Interviewer: The target is a formylmethanofuran dehydrogenase subunit E domain-containing protein from unclassified Methanomassiliicoccales: MTELPDDLRRLADFHGHLGPYVLLGYRMGLVARKYFPKRFYATLFTGTEPPISCLIDGVQFSSCCTLGKGNLAVKEGGRPMVRFYDGIRSLEMSPLETIQKRIDMVSSYEAGEKLSIELHQLSDLELLLVREGGKEGSDRIVKL

The starting design is a 63-residue minibinder: MRKRRLPQVVPVPDAKNDEEAKRKAREIVELAKRVLSAEGVDEKDIGAELRERNGNYFVYIYV

Here is the predicted structure of the unmutated complex.
């Protein structure tokens, strides 16, 4: 039997199961943590109705933006979309359309868990649309 | 008339220095070219830039 990677097992323990939206939120928060050096805020446009609202738990788990810390807010919209912001720059994230189509075909918890494991193997480029907003900061350009 | 998408930002995983980041970034750019070409984007219209911020690296992909 293939065991879940340790991070996915911890995520599933936190959330109560492993599904594609909690997996997406987890991956989105990991990107944000690499991008923002200090405290930042998350706004979820999911509303509070499952399954899309499961994104919230994934974002809280990985980004350290939580309701309890006061740096996470949930808005209506029913969309698997998050905006992270630190006062200067923002990142908006959503799944790629092809990923959303695969999620839309899930019809059971078992299928959702299997898809989540598959999605976790994808690179960020293959999984997420990540768009920068706000003003460009001073980054160091590295010649390719 | 110019139609421009905001850049797609892709973190470079596990890069410890510029040389490692450049190598991994080139792989990311090649993947981006395949993905975008499958969507009908001409490879010559795809640009990329590697940036560093606080010890982390990011590929910016422009169309």
């Amino acid at each position: 039997m293939t065991e879940l990677p340790d991070d996915l097992r911890r995520l599933a323990d936190f959330h109560g199961h492993l599904g594609p939206y909690v997996l997406l939120g987890y991956r989105m928060g990991l990107v944000a943590r690499k991008y923002f050096p200090k405290r930042f805020y998350a706004t979820l446009f999911t509303g509070t109705e499952p399954p899309i609202s499961c994104l919230i738990d994934g974002v809280q788990f990985s980004s350290c933006c939580t309701l309890g810390k006061g740096n996470l807010a949930v808005k209506e919209g029913g969309r698997p979309m998050v905006r992270f912001y630190d006062g200067i720059r923002s990142l908006e994230m959503s799944p790629l359309e092809t990923i959303q189509k695969r999620i839309d075909m899930v019809s059971s918890y078992e299928a959702g868990e299997k898809l989540s494991i598959e999605l976790h193997q994808l690179s960020d480029l293959e999984l997420l649309l990540v768009r920068e907003g706000g003003k460009e900061g001073s980054d160091r350009i590295v010649k390719l | 008339m110019r139609k421009r998408r905001l850049p797609q930002v892709v973190p470079v995983p596990d890069a410890k220095n510029d040389e490692e980041a450049k190598r991994k970034a080139r792989e990311i750019v090649e993947l981006a070219k395949r993905v975008l070409s499958a969507e009908g984007v001409d490879e010559k219209d795809i640009g990329a830039e590697l940036r560093e911020r606080n010890g982390n690296y990011f590929v910016y992909i422009y169309v």

Where do they meet?

Designer: The binder's first strand pairs with the target strand at V130, and its second with the target's tail at R140 and V142. Its helix rests on target L125 and E126, and its third strand on target K34 and Y35. Every structure and binding outcome here is computed rather than measured.

Interviewer: Suppose I claim the binder's P11→L variant beats the starting design. Do you agree?

Designer: Yes, it is predicted to bind far better and becomes the running best. Proline packs against target V31 and D124, while leucine reaches V31 and K34. Its longer hydrophobic side chain probably suits the valine and the lysine's carbon stem.

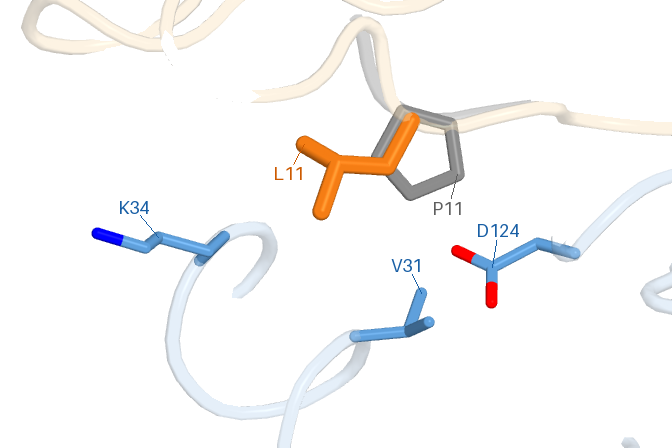
P11→L near target V31, K34 and D124, with the old side chain gray, the new one orange and target residues blue. Throughout, dashed lines are the polar contacts of just the one model drawn; only those that persist from model to model count as bonds in the text.

Interviewer: Does Q8→L represent an improvement?

Designer: No, a predicted regression, so we keep glutamine. It hydrogen-bonds to the target backbone at L128 and V130. Leucine packs against target L129 and R131 but cannot make those bonds, which likely explains the loss.

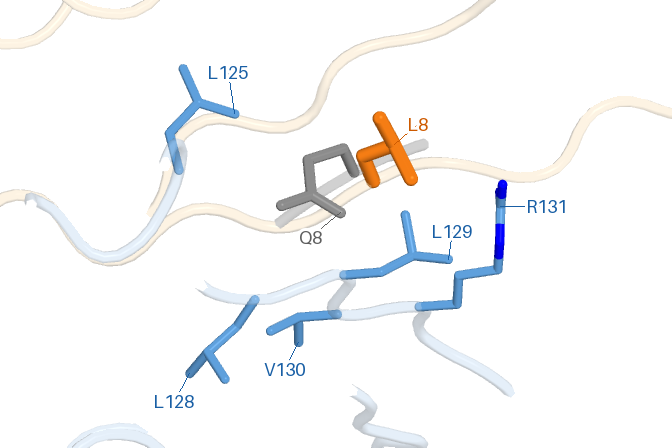
Q8→L beside target L128, L129, V130 and R131.

Interviewer: Is the variant with R51→K, E52→V and N56→Q predicted to be the better binder?

Designer: No, comparable, and it is set aside. Salt bridges to target D139 and R140 disappear, as does a hydrogen bond to target K34's backbone. Packing persists at all three positions, and V52 keeps the backbone pairing with R140.

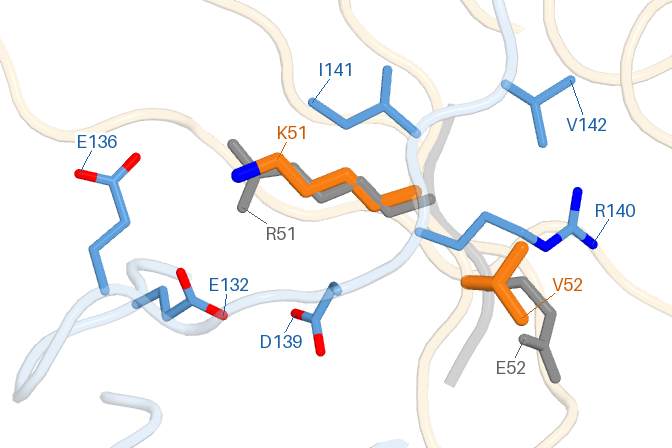
R51→K and E52→V near target D139, R140 and I141.

Interviewer: How does F58→W alter the interaction?

Designer: Its predicted strength is about the same, so phenylalanine stays. The larger ring adds target V31 to its contacts with K34 and Y35, but binder L11 loses V31, so this may be merely an exchange.

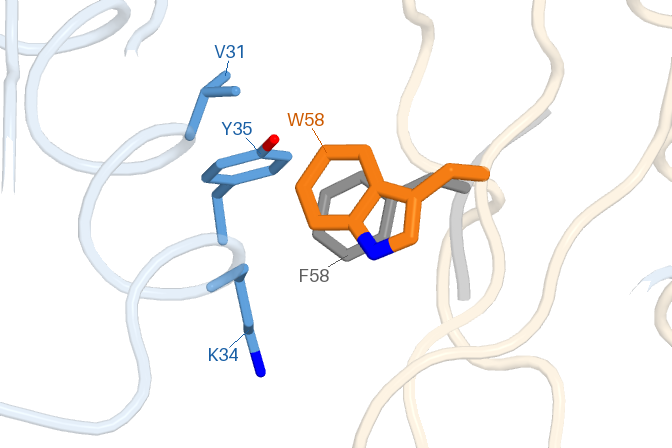
F58→W with target V31, K34 and Y35.

Interviewer: How does the binder's V35→M affect recognition of the target?

Designer: Modelled recognition improves, making this the running best. Valine has no steady contact, whereas the longer, flexible methionine reaches from the helix to target L125 and E126. It plausibly extends the hydrophobic cover over L125, which binder A32 now touches too.

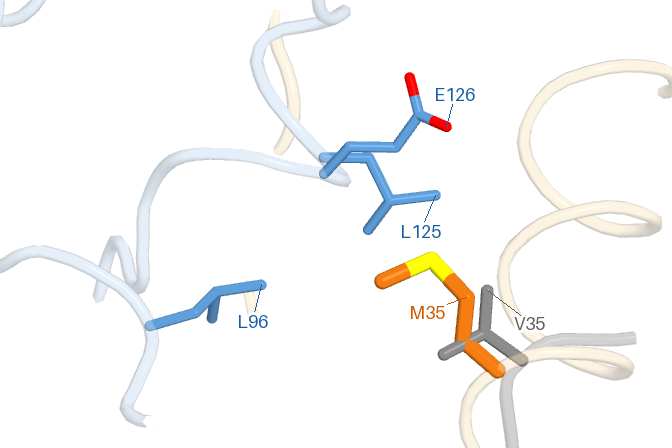
V35→M near target L96, L125 and E126.

Interviewer: Would you expect V9→I to help the binder engage?

Designer: No, predicted engagement is about level, and valine stays. Both pair with target V130 through the backbone. Isoleucine adds packing against target V130 and E132, to no evident benefit.

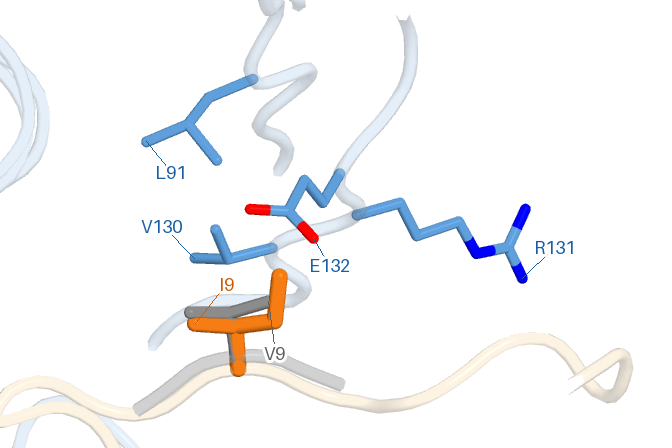
V9→I beside target V130, R131 and E132.

Interviewer: Say I claim K22→R beats the running best.

Designer: I disagree; it is predicted about equal and isn't kept. Lysine packs against target V142, while arginine touches L144 and hydrogen-bonds to K143's backbone. One hold on the target's tail seems as good as the other.

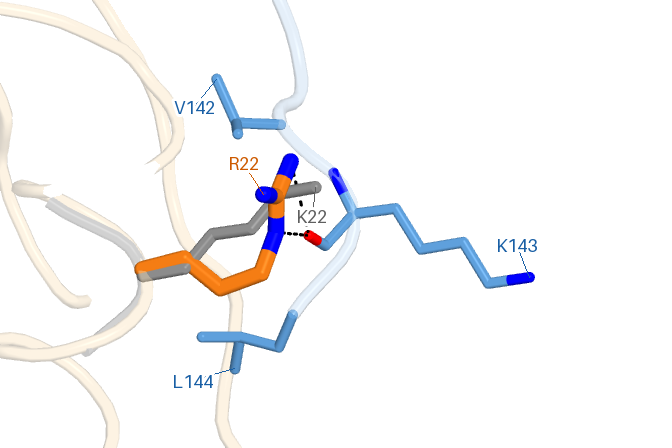
K22→R with target V142, K143 and L144.

Interviewer: Is E52→M an improvement?

Designer: No, computed binding is neither better nor worse, so glutamate stays. Methionine retains the packing and backbone pairing with target R140. Its salt bridge goes, along with binder R51's to target D139, suggesting those charge pairs contribute little.

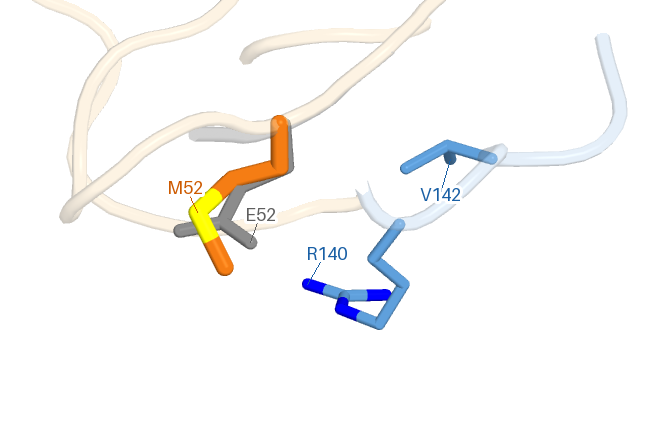
E52→M near target R140 and V142.

Interviewer: Are Q8→N, K22→R and F58→W together predicted to bind better?

Designer: No, comparably, and the running best stands. The shorter N8 keeps a hydrogen bond to target V130's backbone, but loses the one to L128 and its packing. R22 shifts to target K143 and L144, and W58 again reaches target V31.

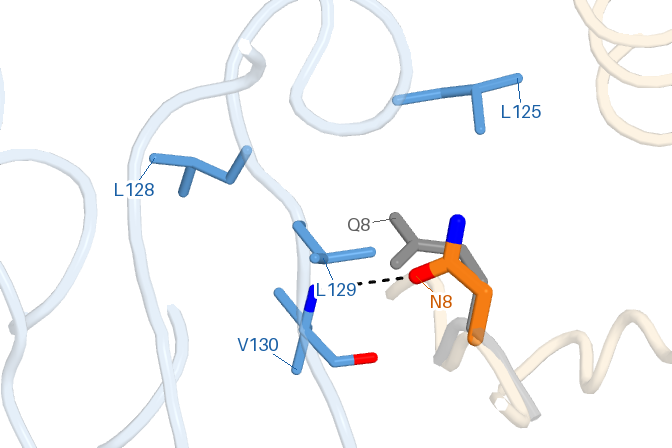
Q8→N beside target L128, L129 and V130.

Interviewer: What does P7→A do to the interaction?

Designer: It leaves it essentially unaltered in the prediction, so proline stays. Either residue only grazes the target strand around V130 and R131.

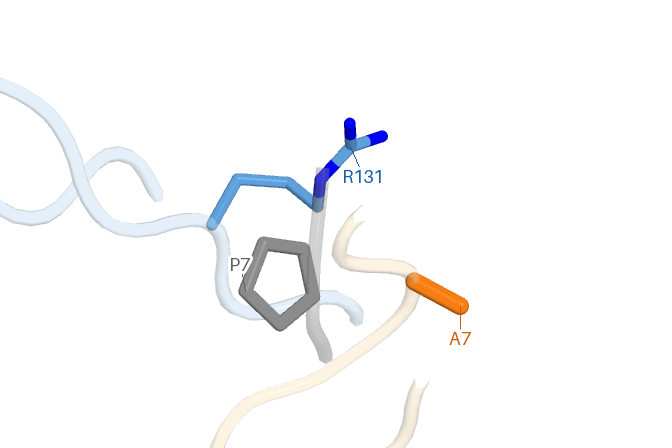
P7→A near target R131.

Interviewer: How does V10→W change recognition?

Designer: Predicted recognition worsens sharply, and we keep valine. Valine packs against target L125. Tryptophan also touches D124, but binder Q8 loses its hydrogen bonds to the target backbone. The bulky ring may disturb how the first strand sits.

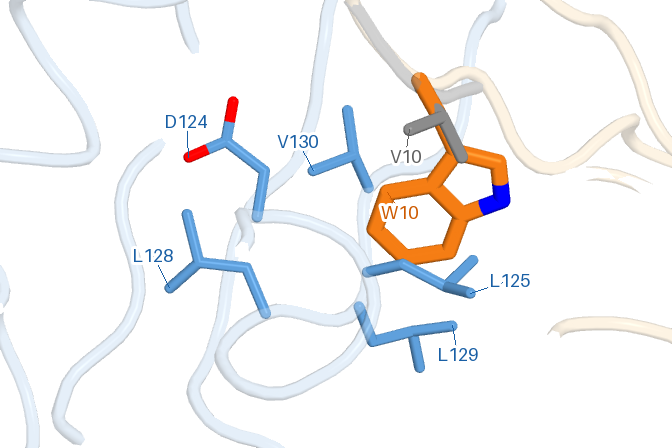
V10→W with target D124, L125, L128 and V130.

Interviewer: Would you expect L31→F, E52→Q and Y60→K to help?

Designer: No, together they are predicted to hinder engagement and are dropped. F31 still packs against target L125 and E126, and Q52 trades its salt bridge with target R140 for a hydrogen bond. K60 replaces tyrosine's packing and hydrogen bond at target E132 with salt bridges to E132 and E136. Binder Q8 again loses its hydrogen bonds, but no single substitution can be blamed.

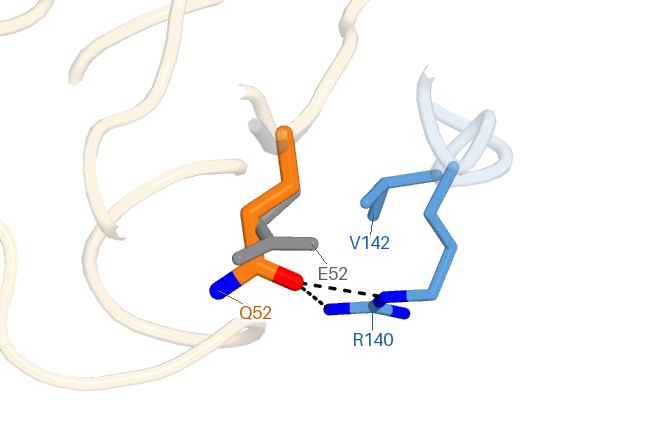
E52→Q near target R140 and V142.

Interviewer: My claim is that K22→V binds better than the running best. Agree?

Designer: No, it is predicted about equal, so lysine stays. Contact moves from target V142 to L144, which binder R26 also touches. Position 22 apparently needs no charge.

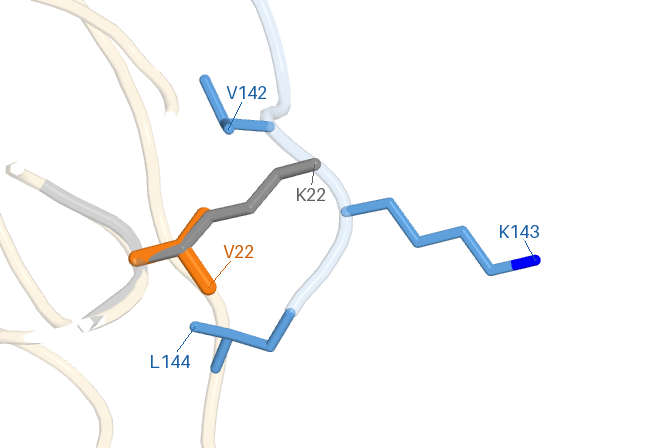
K22→V with target V142, K143 and L144.

Interviewer: Do D18→N, A32→L and Y60→L represent an improvement?

Designer: No, a large predicted regression, and none is kept. N18 loses aspartate's salt bridge to target R140 and its packing on V142. L32 still meets target L125, L60 scarcely reaches target E132, and binder Q8's hydrogen bonds vanish. Lost polar contacts or crowding at position 32 could each contribute.

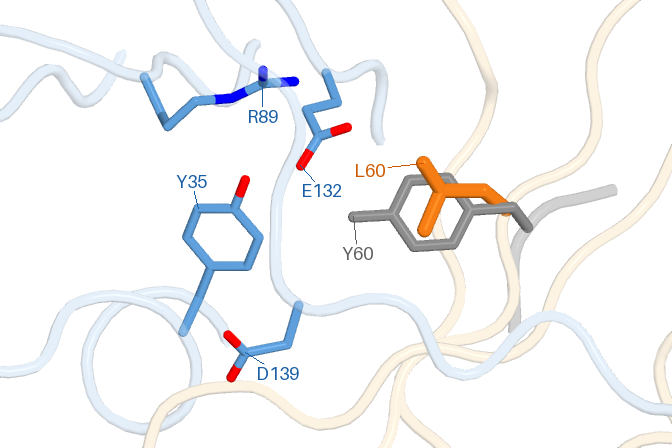
Y60→L near target Y35, R89 and E132.

Interviewer: Is the variant with V9→I, L31→K and N54→G predicted better?

Designer: No, comparable, so the running best holds. I9 adds packing against target V130 and E132. K31 preserves leucine's contacts with target L125 and E126 and adds a salt bridge to E126, while G54 gives up target P37. The gains and loss may cancel, or all be minor.

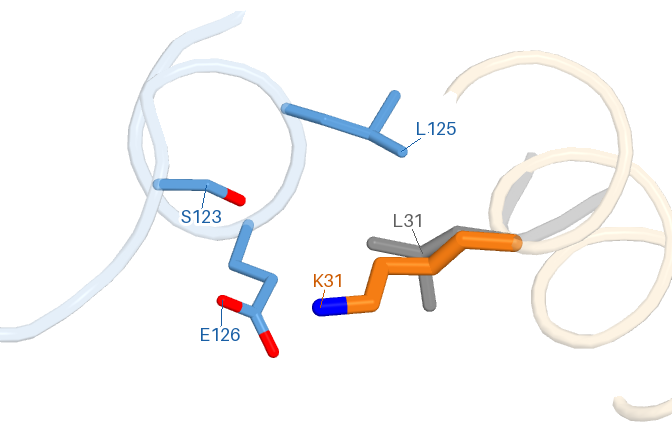
L31→K beside target S123, L125 and E126.

Interviewer: How do P7→I, Q8→N and F58→W alter the interaction?

Designer: It is enhanced in the prediction, and all three enter the running best. I7 only brushes the target strand, N8 holds glutamine's hydrogen bonds to target L128 and V130, and W58 adds target V31. N8 and W58 gave no gain alongside R22, so isoleucine may help seat the strand in this combination, though its contacts don't show how.

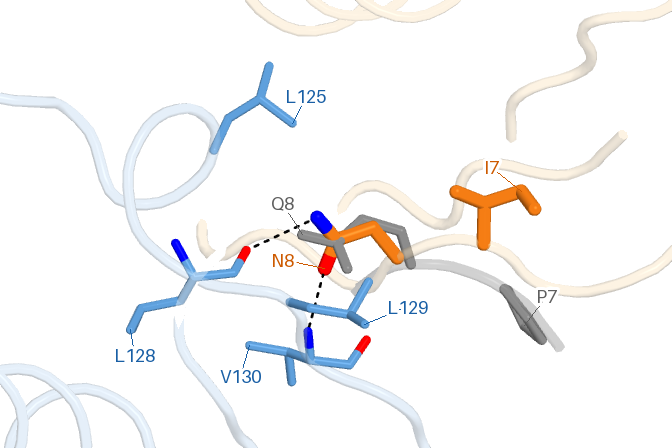
Q8→N and P7→I near target L128, L129 and V130.

Interviewer: What does L6→M do to recognition?

Designer: Modelled recognition is about unchanged, and leucine stays. It hardly touches target E132, while methionine packs against R131 and E132 without apparent reward.

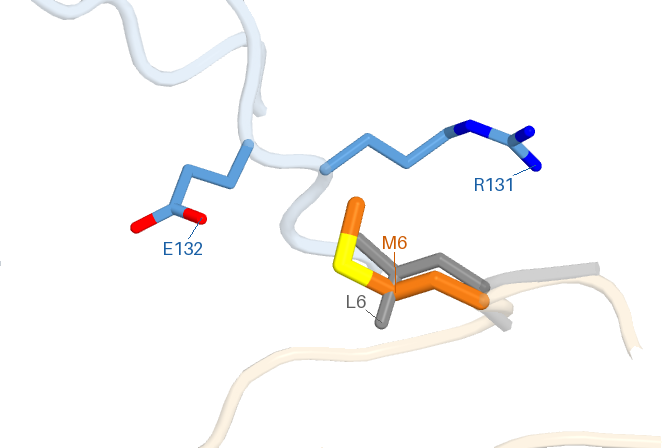
L6→M with target R131 and E132.

Interviewer: Would you expect V10→W to help on this new running best?

Designer: No, it is predicted to hinder engagement severely, so valine stays. Tryptophan again adds target D124 to L125. This time binder N8 keeps its hydrogen bonds, while binder A32 loses L125. Excess bulk fits both results better than any particular lost bond.

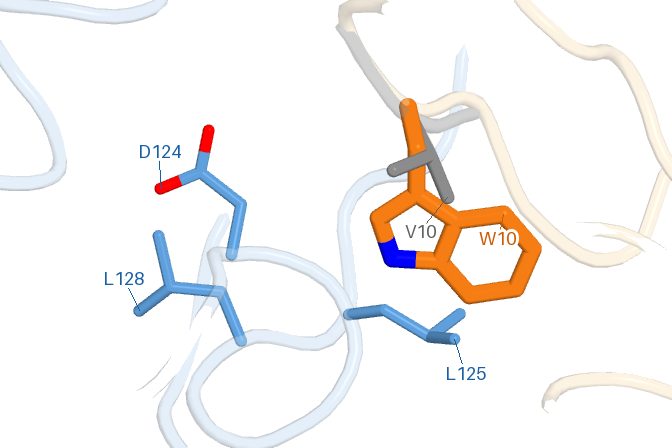
V10→W beside target D124, L125 and L128.

Interviewer: Which design comes out best overall?

Designer: The one carrying P7→I, Q8→N, P11→L, V35→M and F58→W. It has a confidently modelled interface and is predicted to bind far better than the start: MRKRRLINVVLVPDAKNDEEAKRKAREIVELAKRMLSAEGVDEKDIGAELRERNGNYWVYIYV

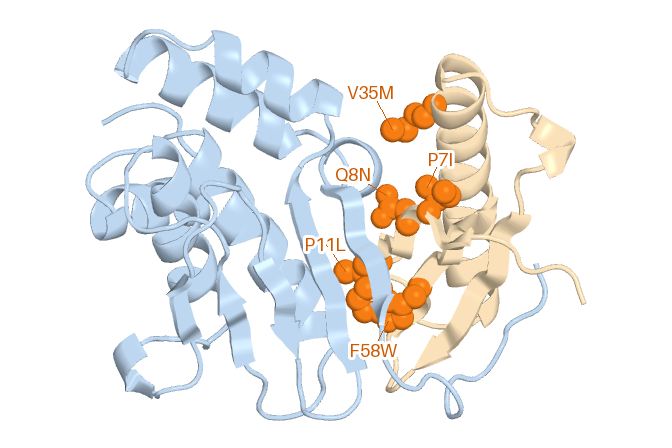
The final complex, with the target pale blue, the binder pale orange and side chains that differ from the start as orange spheres.

Interviewer: So what does this target want from a binder?

Designer: The predictions favor backbone pairing from binder positions 9, 50 and 52 to target V130, V142 and R140, with an amide side chain at binder position 8 bonding to the target backbone. They favor hydrophobic reach: leucine at 11 and an aromatic ring at 58 by target V31 and K34, and methionine at 35 over target L125, with a compact valine at 10.

Binder positions 9, 22 and 52 tolerate the side-chain changes tried alone, and extra contacts are no guarantee of predicted gain. D18, A32 and Y60 are prudent to keep, although they were changed only in combinations. The substitutions to avoid are leucine at 8 and, above all, tryptophan at 10.